How does a binder grip a helical surface where arginines and glutamates sit side by side, with methionine, proline and alanine scattered among them? A side chain reaching for a nonpolar spot there has to contend with charges of both signs. That is the problem posed by this site on ModE, a DNA-binding transcriptional regulator from Bacillota.

The target sequence is: MDHLRYHLTVRLYRQDKSFGPGPMRLLRGVEEGGSLHQAAEAMGMSYSKAWTLLRKLEKEWGFTLLDRQPGGPKGGGSVLTPEGRDLLERYEAMCAQVEQAAQKAFAQYFQ

The starting binder is a nanobody (VHH): QVQLVESGGGLVQTGGSLRLSCAASGRTFSRYSMGWFRQAPGKEREFVSSIFYIGGITFYANSVKGRFTISRDNAKNTVYLQMNSLKAEDTAVYYCAAVAGLLFNPYDPDEYQYWGQGTQVTVSS

Predicted complex (target, then binder):
């Protein structure tokens, strides 16, 4: 069992669309660069797909994840809303706690 | 923009120890998960270790588990790799890597957004 490893992903659903690794990276990318277009590009995702994904999540969760910022050459920048930041931080905290439990269980049953 | 600068590499004999440091600049370190990779001549870059920004969660390649320890000091914006019981096969350029938020597959270099220029570690008999 020298090469046995596991991979863990957490996805949250209110309805049909999961909040998971994709939305997390998009929101972190917006926080870093102020632009959904750039965040999507960094992930190899089209801007249209990224926008549609986040709009679906906003409808299902009942709050906005991004606010538009006026300005810039194209009139478009973005920042996280307080609700979007709270969701992102709670999701990441949950993932860390789940990972800690998974490491303990993996050691118990497979190491 | 985040810049990563590794230091602490050098020449060491088998069985010896080194501590690598990776200083981050330009943005808040406390939100970045960090990793170490290495690349020996003629080989692919391989995962060594990583640490989440939250929860104290660490990961190690099987080849280094028990010998290497990753740690972080958020006050100094620095991640460390303590390397003990060094072997010839540990000879490589060691790279620091970072990503904002969490890692879902820490073994995959494509998960990391920022990279340092590397520091050479050479283990001789």
């Amino acid at each position: 069992m020298d090469h046995l490893r596991y991979h863990l992903t957490v996805r949250l659903y209110r309805q049909d669309k999961s909040f998971g690794p994709g939305p997390m990276r998009l929101l972190r990318g917006v926080e870093e660069g102020g632009s959904l277009h750039q965040a999507a590009e960094a992930m190899g995702m089209s801007y249209s797909k990224a926008w549609t994904l986040l709009r679906k999540l906003e409808k299902e969760w009942g709050f906005t994840l991004l606010d538009r910022q006026p300005g810039g050459p194209k009139g478009g920048g973005s920042v996280l809303t307080p609700e979007g930041r709270d969701l992102l931080e709670r999701y990441e905290a949950m993932c860390a706690q789940v990972e800690q439990a998974a490491q303990k269980a993996f050691a118990q049953y497979f190491q | 923009q985040v810049q990563l600068v590794e230091s602490g590499g050098g020449l060491v004999q088998t069985g010896g120890s080194l501590r690598l440091s990776c200083a981050a600049s330009g943005r808040t370190f406390s939100r970045y998960s960090m990793g170490w990779f290495r690349q020996a001549p003629g080989k692919e870059r391989e995962f060594v270790s990583s640490i989440f920004y939250i929860g104290g969660i660490t990961f190690y390649a099987n080849s280094v588990k028990g010998r290497f320890t990753i740690s972080r000091d958020n006050a100094k914006n620095t991640v460390y790799l303590q390397m003990n019981s060094l072997k010839a096969e540990d000879t490589a350029v060691y790279y620091c890597a970072a990503v904002a938020g969490l890692l879902f597959n820490p073994y995959d270099p494509d998960e990391y957004q920022y990279w340092g220029q590397g520091t050479q570690v050479t283990v001789s008999s």

All structures and outcomes here are computed, and none has been confirmed by experiment. Residues are numbered sequentially along each chain, not by an antibody scheme.

The first round evaluates L102R in CDR3, and the result is predicted to bind far more loosely than the starting design, which remains the running best. Leu102 rests against the target's Glu92. Arginine might look like a natural partner for that acid, but the variant cannot be placed reliably on the target, so there are no new contacts to explain the loss.

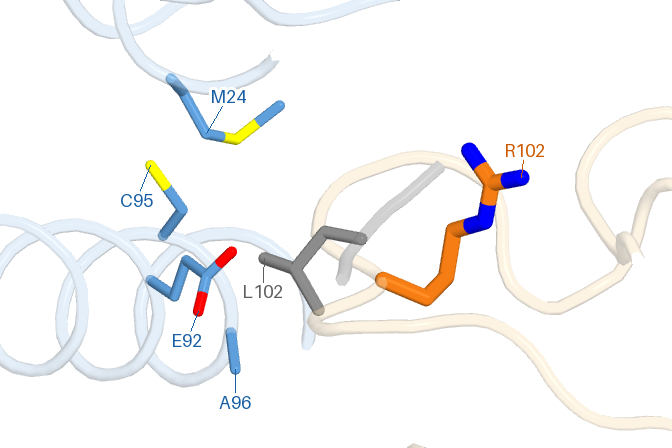
L102R beside target Met24, Glu92, Cys95 and Ala96, with the old side chain gray, the new one orange and target residues blue. These views use one predicted model apiece and draw its polar contacts as dashes; some don't hold up in repeat predictions, and the text doesn't count them.

It would seem that L102A, at the same position, leaves predicted affinity lower. Alanine makes a backbone hydrogen bond to target Arg25 but gives up the packing against Glu92, which suggests that a methyl group is too small to do leucine's job.

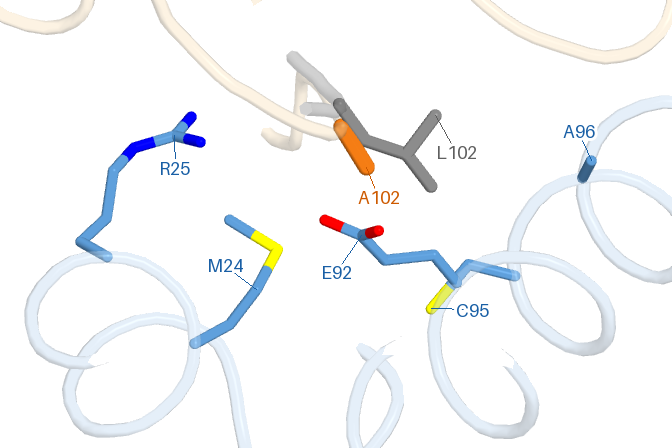
L102A with target Met24, Arg25 and Glu92.

When F52W in CDR2 is applied together with F104R and Q113K in CDR3, binding is expected to strengthen. Phe52 meets only target Glu99, whereas the broader tryptophan ring also covers Cys95 and Ala96. Arg104 keeps phenylalanine's contacts with target Pro21 and Met24, loses a backbone hydrogen bond to His7 and lies against the like-charged Arg25, whose salbridge partner, binder Glu111, lets go. Lys113 grazes target Glu32, where glutamine had no lasting contact. This round cannot divide the credit, and all three substitutions enter the running best.

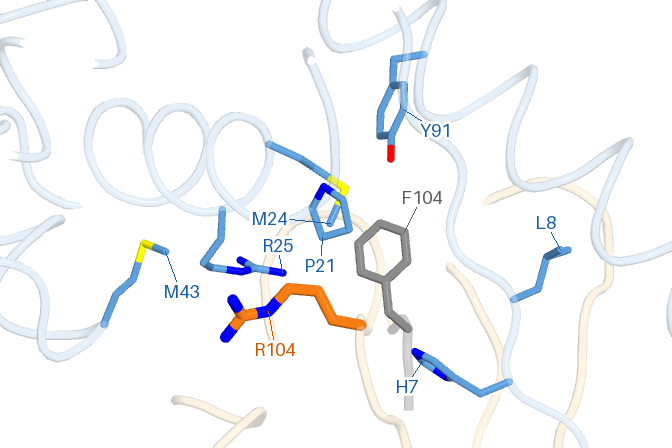
F104R among target His7, Pro21, Met24 and Arg25.

Introduced into CDR2, Y53A conserves the modelled affinity. Tyr53 hydrogen-bonds to target Arg28 and Glu92, and alanine reaches neither. The binder's Ile54 shifts from target Ala93 onto Glu92 and Ala96, which may compensate. As with any tie here, the running best is kept.

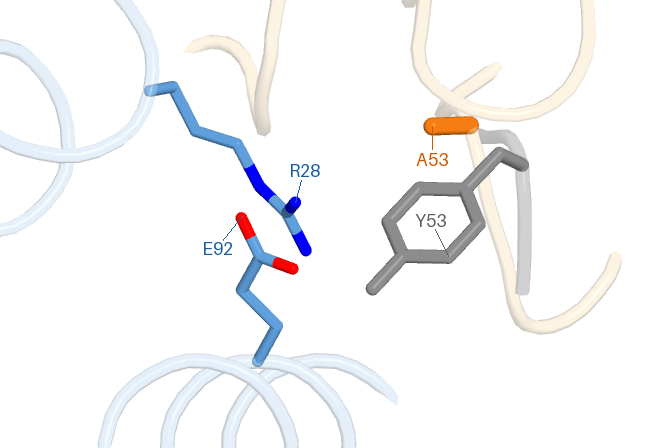
Y53A facing target Arg28 and Glu92.

Next under evaluation is the CDR3 combination G101E, R104E and Y114W, predicted to be a far looser binder. Glu101 forms a salt bridge with target Arg25, which glycine only brushed, but binder residues 100 and 102 lose their backbone hydrogen bonds to that arginine. Glu104 trades target Met24 and Arg25 for His7, and Trp114 stays against target Glu32 without tyrosine's hydrogen bond. The loop may be unseated, though no single substitution can be blamed.

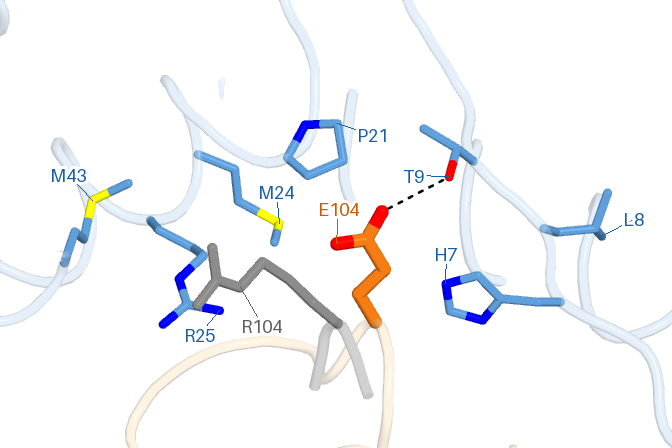
R104E with target His7, Pro21, Met24 and Arg25.

In CDR1, Y32L seems to leave computed affinity where it was. Tyr32 leans on target Glu32 and hydrogen-bonds to it, while leucine makes no lasting contact. That bond is apparently worth little, perhaps because water can satisfy the carboxylate equally well.

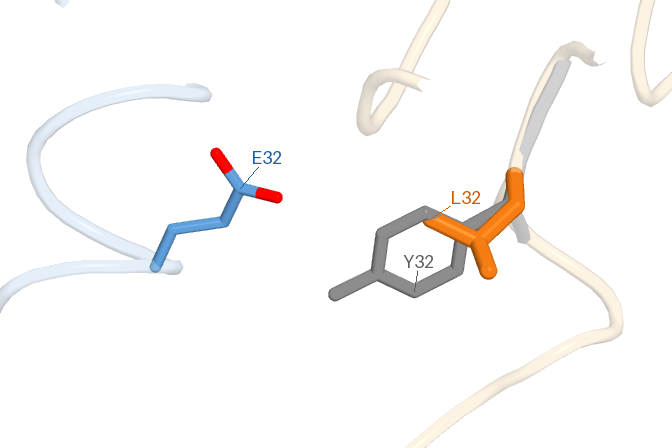
Y32L opposite target Glu32.

When W52N is applied in CDR2, binding is predicted to weaken sharply. A small polar amide replaces the ring spread over target Cys95, Ala96 and Glu99, and no dependable bound arrangement emerges. The likely reason is that this stretch of helix needs a broad nonpolar face against it.

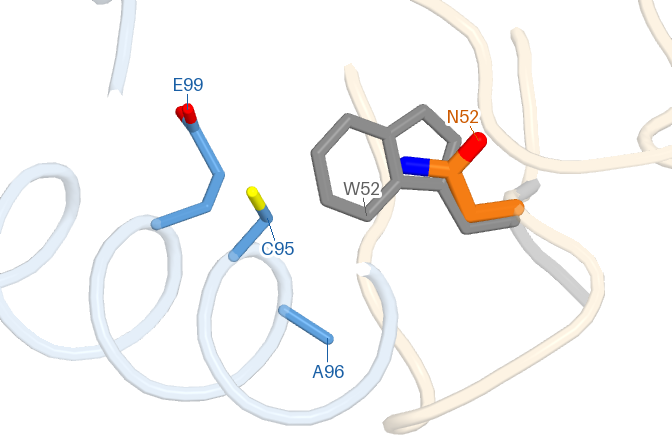
W52N over target Cys95, Ala96 and Glu99.

Introduced into CDR3, R104K gives about the same predicted affinity. Lysine keeps target Pro21, exchanges Met24 and Arg25 for His7, and ends up near another positive target residue, Arg11. Arginine's particular head group does not appear essential.

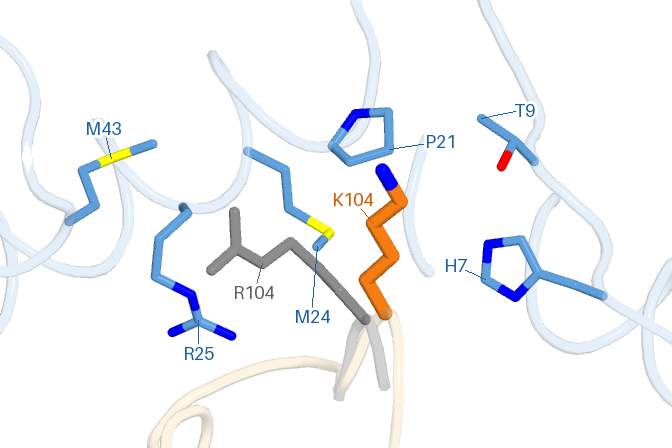
R104K near target His7, Pro21, Met24 and Arg25.

This round evaluates Y53D in CDR2, and the modelled binder is far looser than the running best. The tyrosine's hydrogen bonds go, and the surrounding contacts shift just as they do with Y53A. The difference is a carboxylate next to target Glu92, so charge repulsion is the probable cause. A position can spare its side chain and still be particular about the replacement.

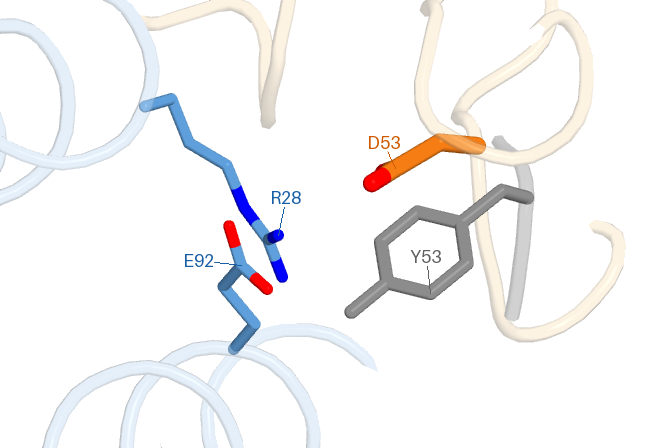
Y53D facing target Arg28 and Glu92.

It would seem that A100L in CDR3 leaves predicted affinity higher. Ala100 offers only a backbone hydrogen bond to target Arg25, while leucine lies across Arg28, Glu31 and Glu32. Charged side chains have hydrocarbon stems, and covering those plausibly supplies the gain. Leu100 joins the running best.

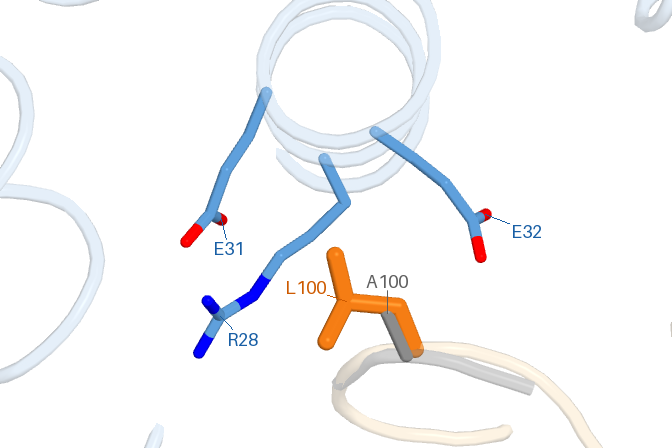
A100L alongside target Arg28, Glu31 and Glu32.

When R104Y is applied to this design, binding is expected to persist essentially unchanged. Arg104 here touches only target Pro21. Tyrosine adds packing against His7 and Thr9, plus hydrogen bonds to Thr9 and the Leu8 backbone. The contacts do not explain why this brings no gain, and arginine stays.

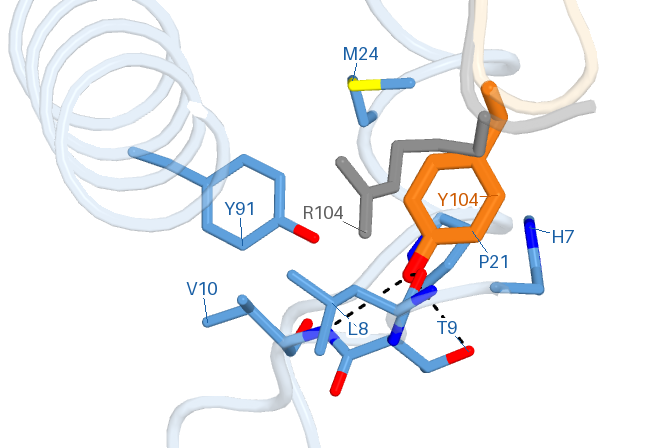
R104Y with target His7, Leu8, Thr9 and Pro21.

Introduced into CDR3, L102F severely compromises computed affinity. Leucine sits against target Met24 and Glu92, and phenylalanine keeps both while reaching Tyr91 and Cys95. However, the binder's framework Asn62 loses its hydrogen bond to the backbone of target Asp2, hinting that the ring displaces the nanobody. Taken with alanine and arginine, this suggests a space suited to a medium-sized aliphatic side chain.

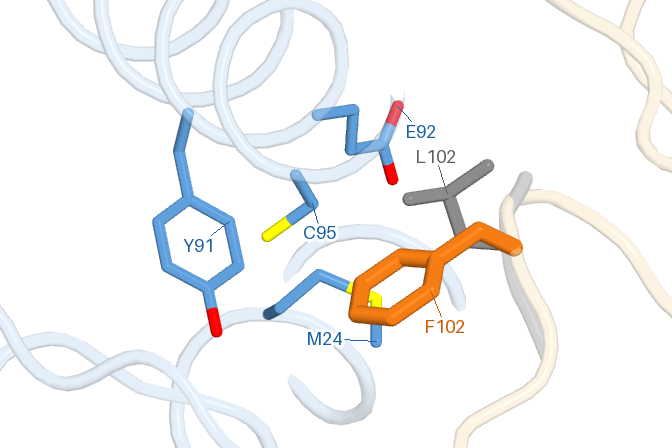
L102F among target Met24, Tyr91, Glu92 and Cys95.

One residue along, it is L103P that is evaluated, and the result is a tighter predicted binder. Leu103 has no stable contact, proline merely skims target Met24, and binder Trp52 loses touch with target Cys95, so contacts do not explain the gain. Proline restricts the backbone and may hold CDR3 in a useful shape. It is carried forward.

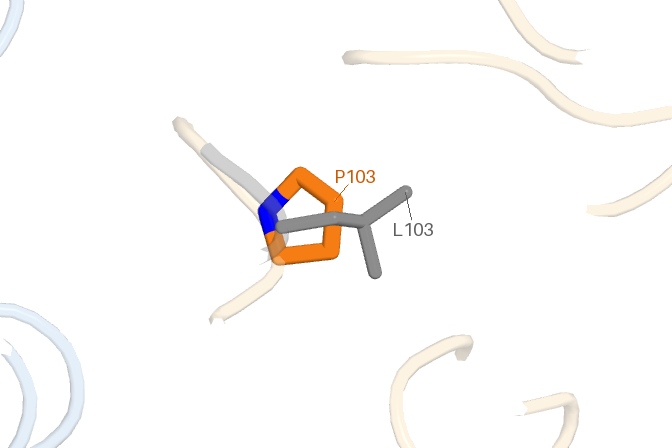
L103P in the binder, with no target residue close enough to be drawn.

Back in CDR1, Y32M appears to leave modelled affinity as it was. Methionine gives up the hydrogen bond to target Glu32 and only brushes that residue. Like leucine, it suggests that little depends on this tyrosine.

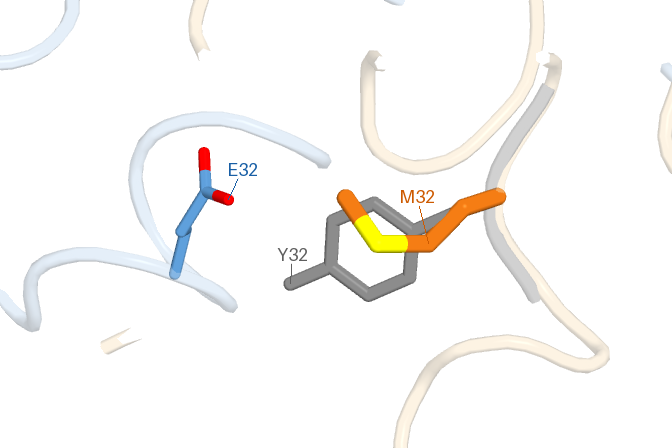
Y32M opposite target Glu32.

When R104F restores the original CDR3 residue, binding is predicted to weaken. Arginine lies against target Pro21 and Arg25, phenylalanine against Pro21 and Met24. Since lysine and tyrosine both match arginine in earlier backgrounds, a long side chain with a hydrogen-bond donor at its tip may suit this spot. The reversal also suggests that F104R contributes to the earlier three-substitution gain.

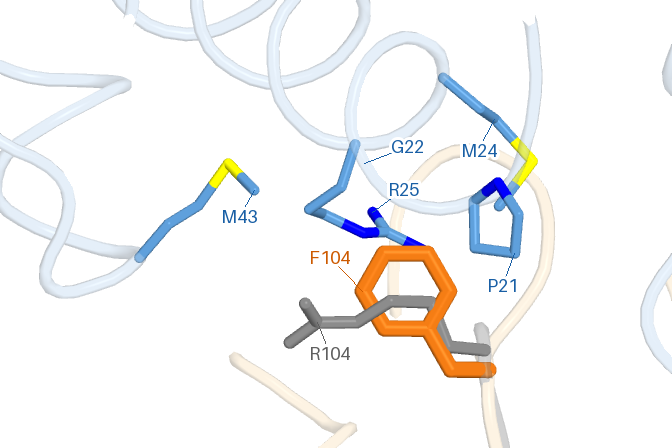
R104F near target Pro21, Met24 and Arg25.

Introduced at the end of CDR3, Y114S conserves predicted affinity. Serine loses tyrosine's packing and hydrogen bond with target Glu32, and the salt bridge from binder Lys113 to the same glutamate goes too. Once again, polar bonds to Glu32 look dispensable.

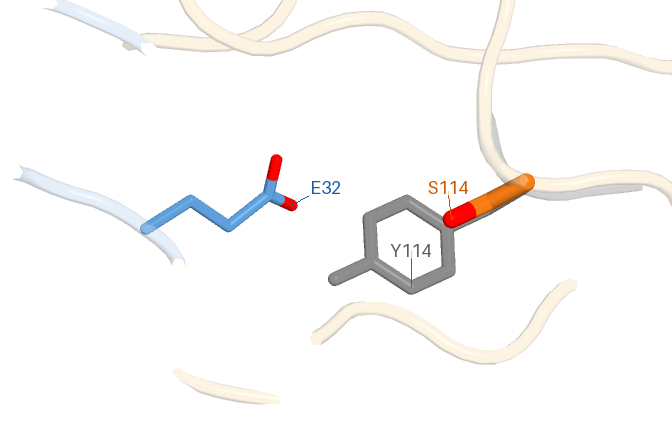
Y114S beside target Glu32.

With R27S in CDR1 under evaluation, the binder is computed to be about as tight as the running best. Arg27 forms a salt bridge with target Glu32 in the starting design, but by now it has no persistent contact. Neither does serine, so there is presumably little to lose.

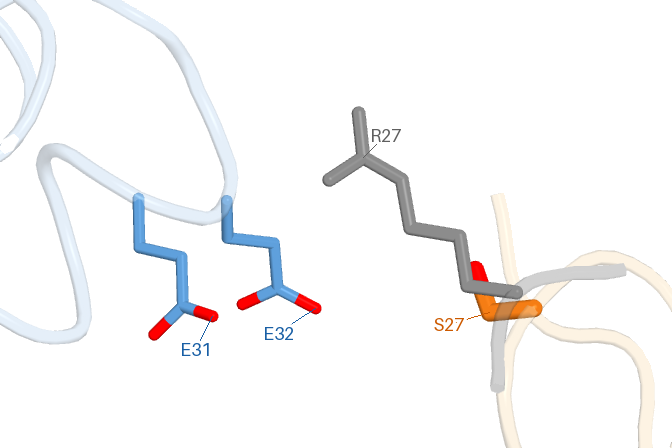
R27S with target Glu31 and Glu32.

It would seem that R31I, also in CDR1, leaves predicted affinity far lower. Arg31 forms a salt bridge with target Glu89, which isoleucine exchanges for packing against Arg28. Binder Leu100 also slips off target Glu31, and binder Arg104 off target Arg25. This salt bridge may therefore help position the wider interface.

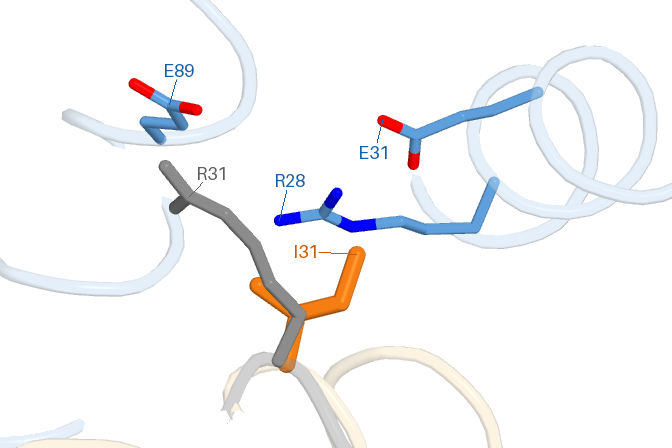
R31I among target Arg28, Glu31 and Glu89.

When G101N is applied in CDR3, binding is expected to weaken greatly. Glycine just grazes target Arg25, Arg28 and Glu92. Asparagine presses against the latter two and hydrogen-bonds to Glu92, while binder Tyr53 loses its bond to target Arg28. Because Y53A is tolerated, that lost bond is unlikely to be the whole cause. More probably the loop needs glycine's small size or backbone freedom, which would also fit the combination containing G101E.

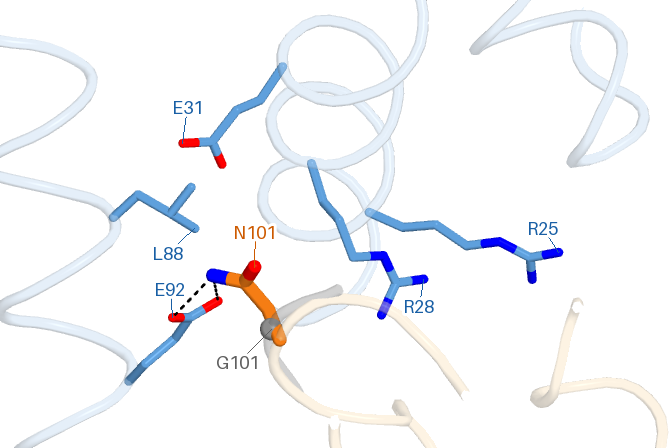
G101N with target Arg25, Arg28 and Glu92.

The best design overall carries F52W, A100L, L103P, F104R and Q113K. It is predicted to bind far better than the start, with a confidently modelled interface.

Its sequence is: QVQLVESGGGLVQTGGSLRLSCAASGRTFSRYSMGWFRQAPGKEREFVSSIWYIGGITFYANSVKGRFTISRDNAKNTVYLQMNSLKAEDTAVYYCAAVLGLPRNPYDPDEYKYWGQGTQVTVSS

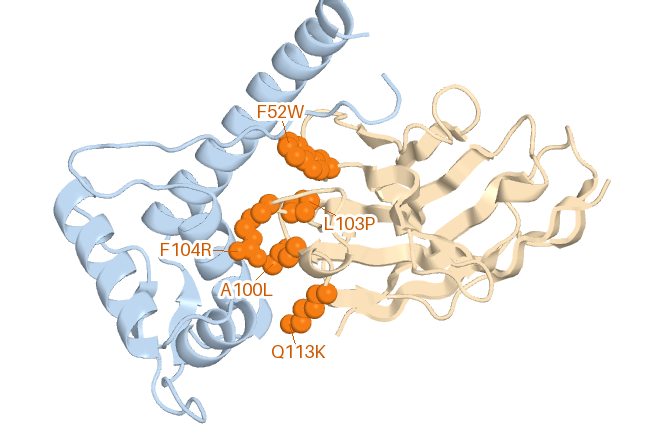
The final complex, with the target pale blue, the binder pale orange and side chains that differ from the start as orange spheres.

For this target, the predictions favor a binder that fits nonpolar side chains closely among the charges. That means a broad aromatic at binder position 52 over target Ala96 and Glu99, leucine at 100 across target Arg28, Glu31 and Glu32, and leucine at 102 against target Met24 and Glu92. They also favor glycine at 101 and proline at 103, probably for loop shape, and arginine at 31 paired with target Glu89. Binder position 104 accepts arginine, lysine or tyrosine, with phenylalanine less favored. Positions 27, 32 and 114 tolerate the single substitutions tried, and Lys113 is never tested alone.

The predictions argue against an acid at binder position 53 beside target Glu92, a small polar residue at 52, added bulk at 101, a smaller, aromatic or positively charged residue at 102, and giving up the salt bridge at 31. Extra contacts alone are a poor guide here, since several substitutions add them while predicted binding stays level or falls.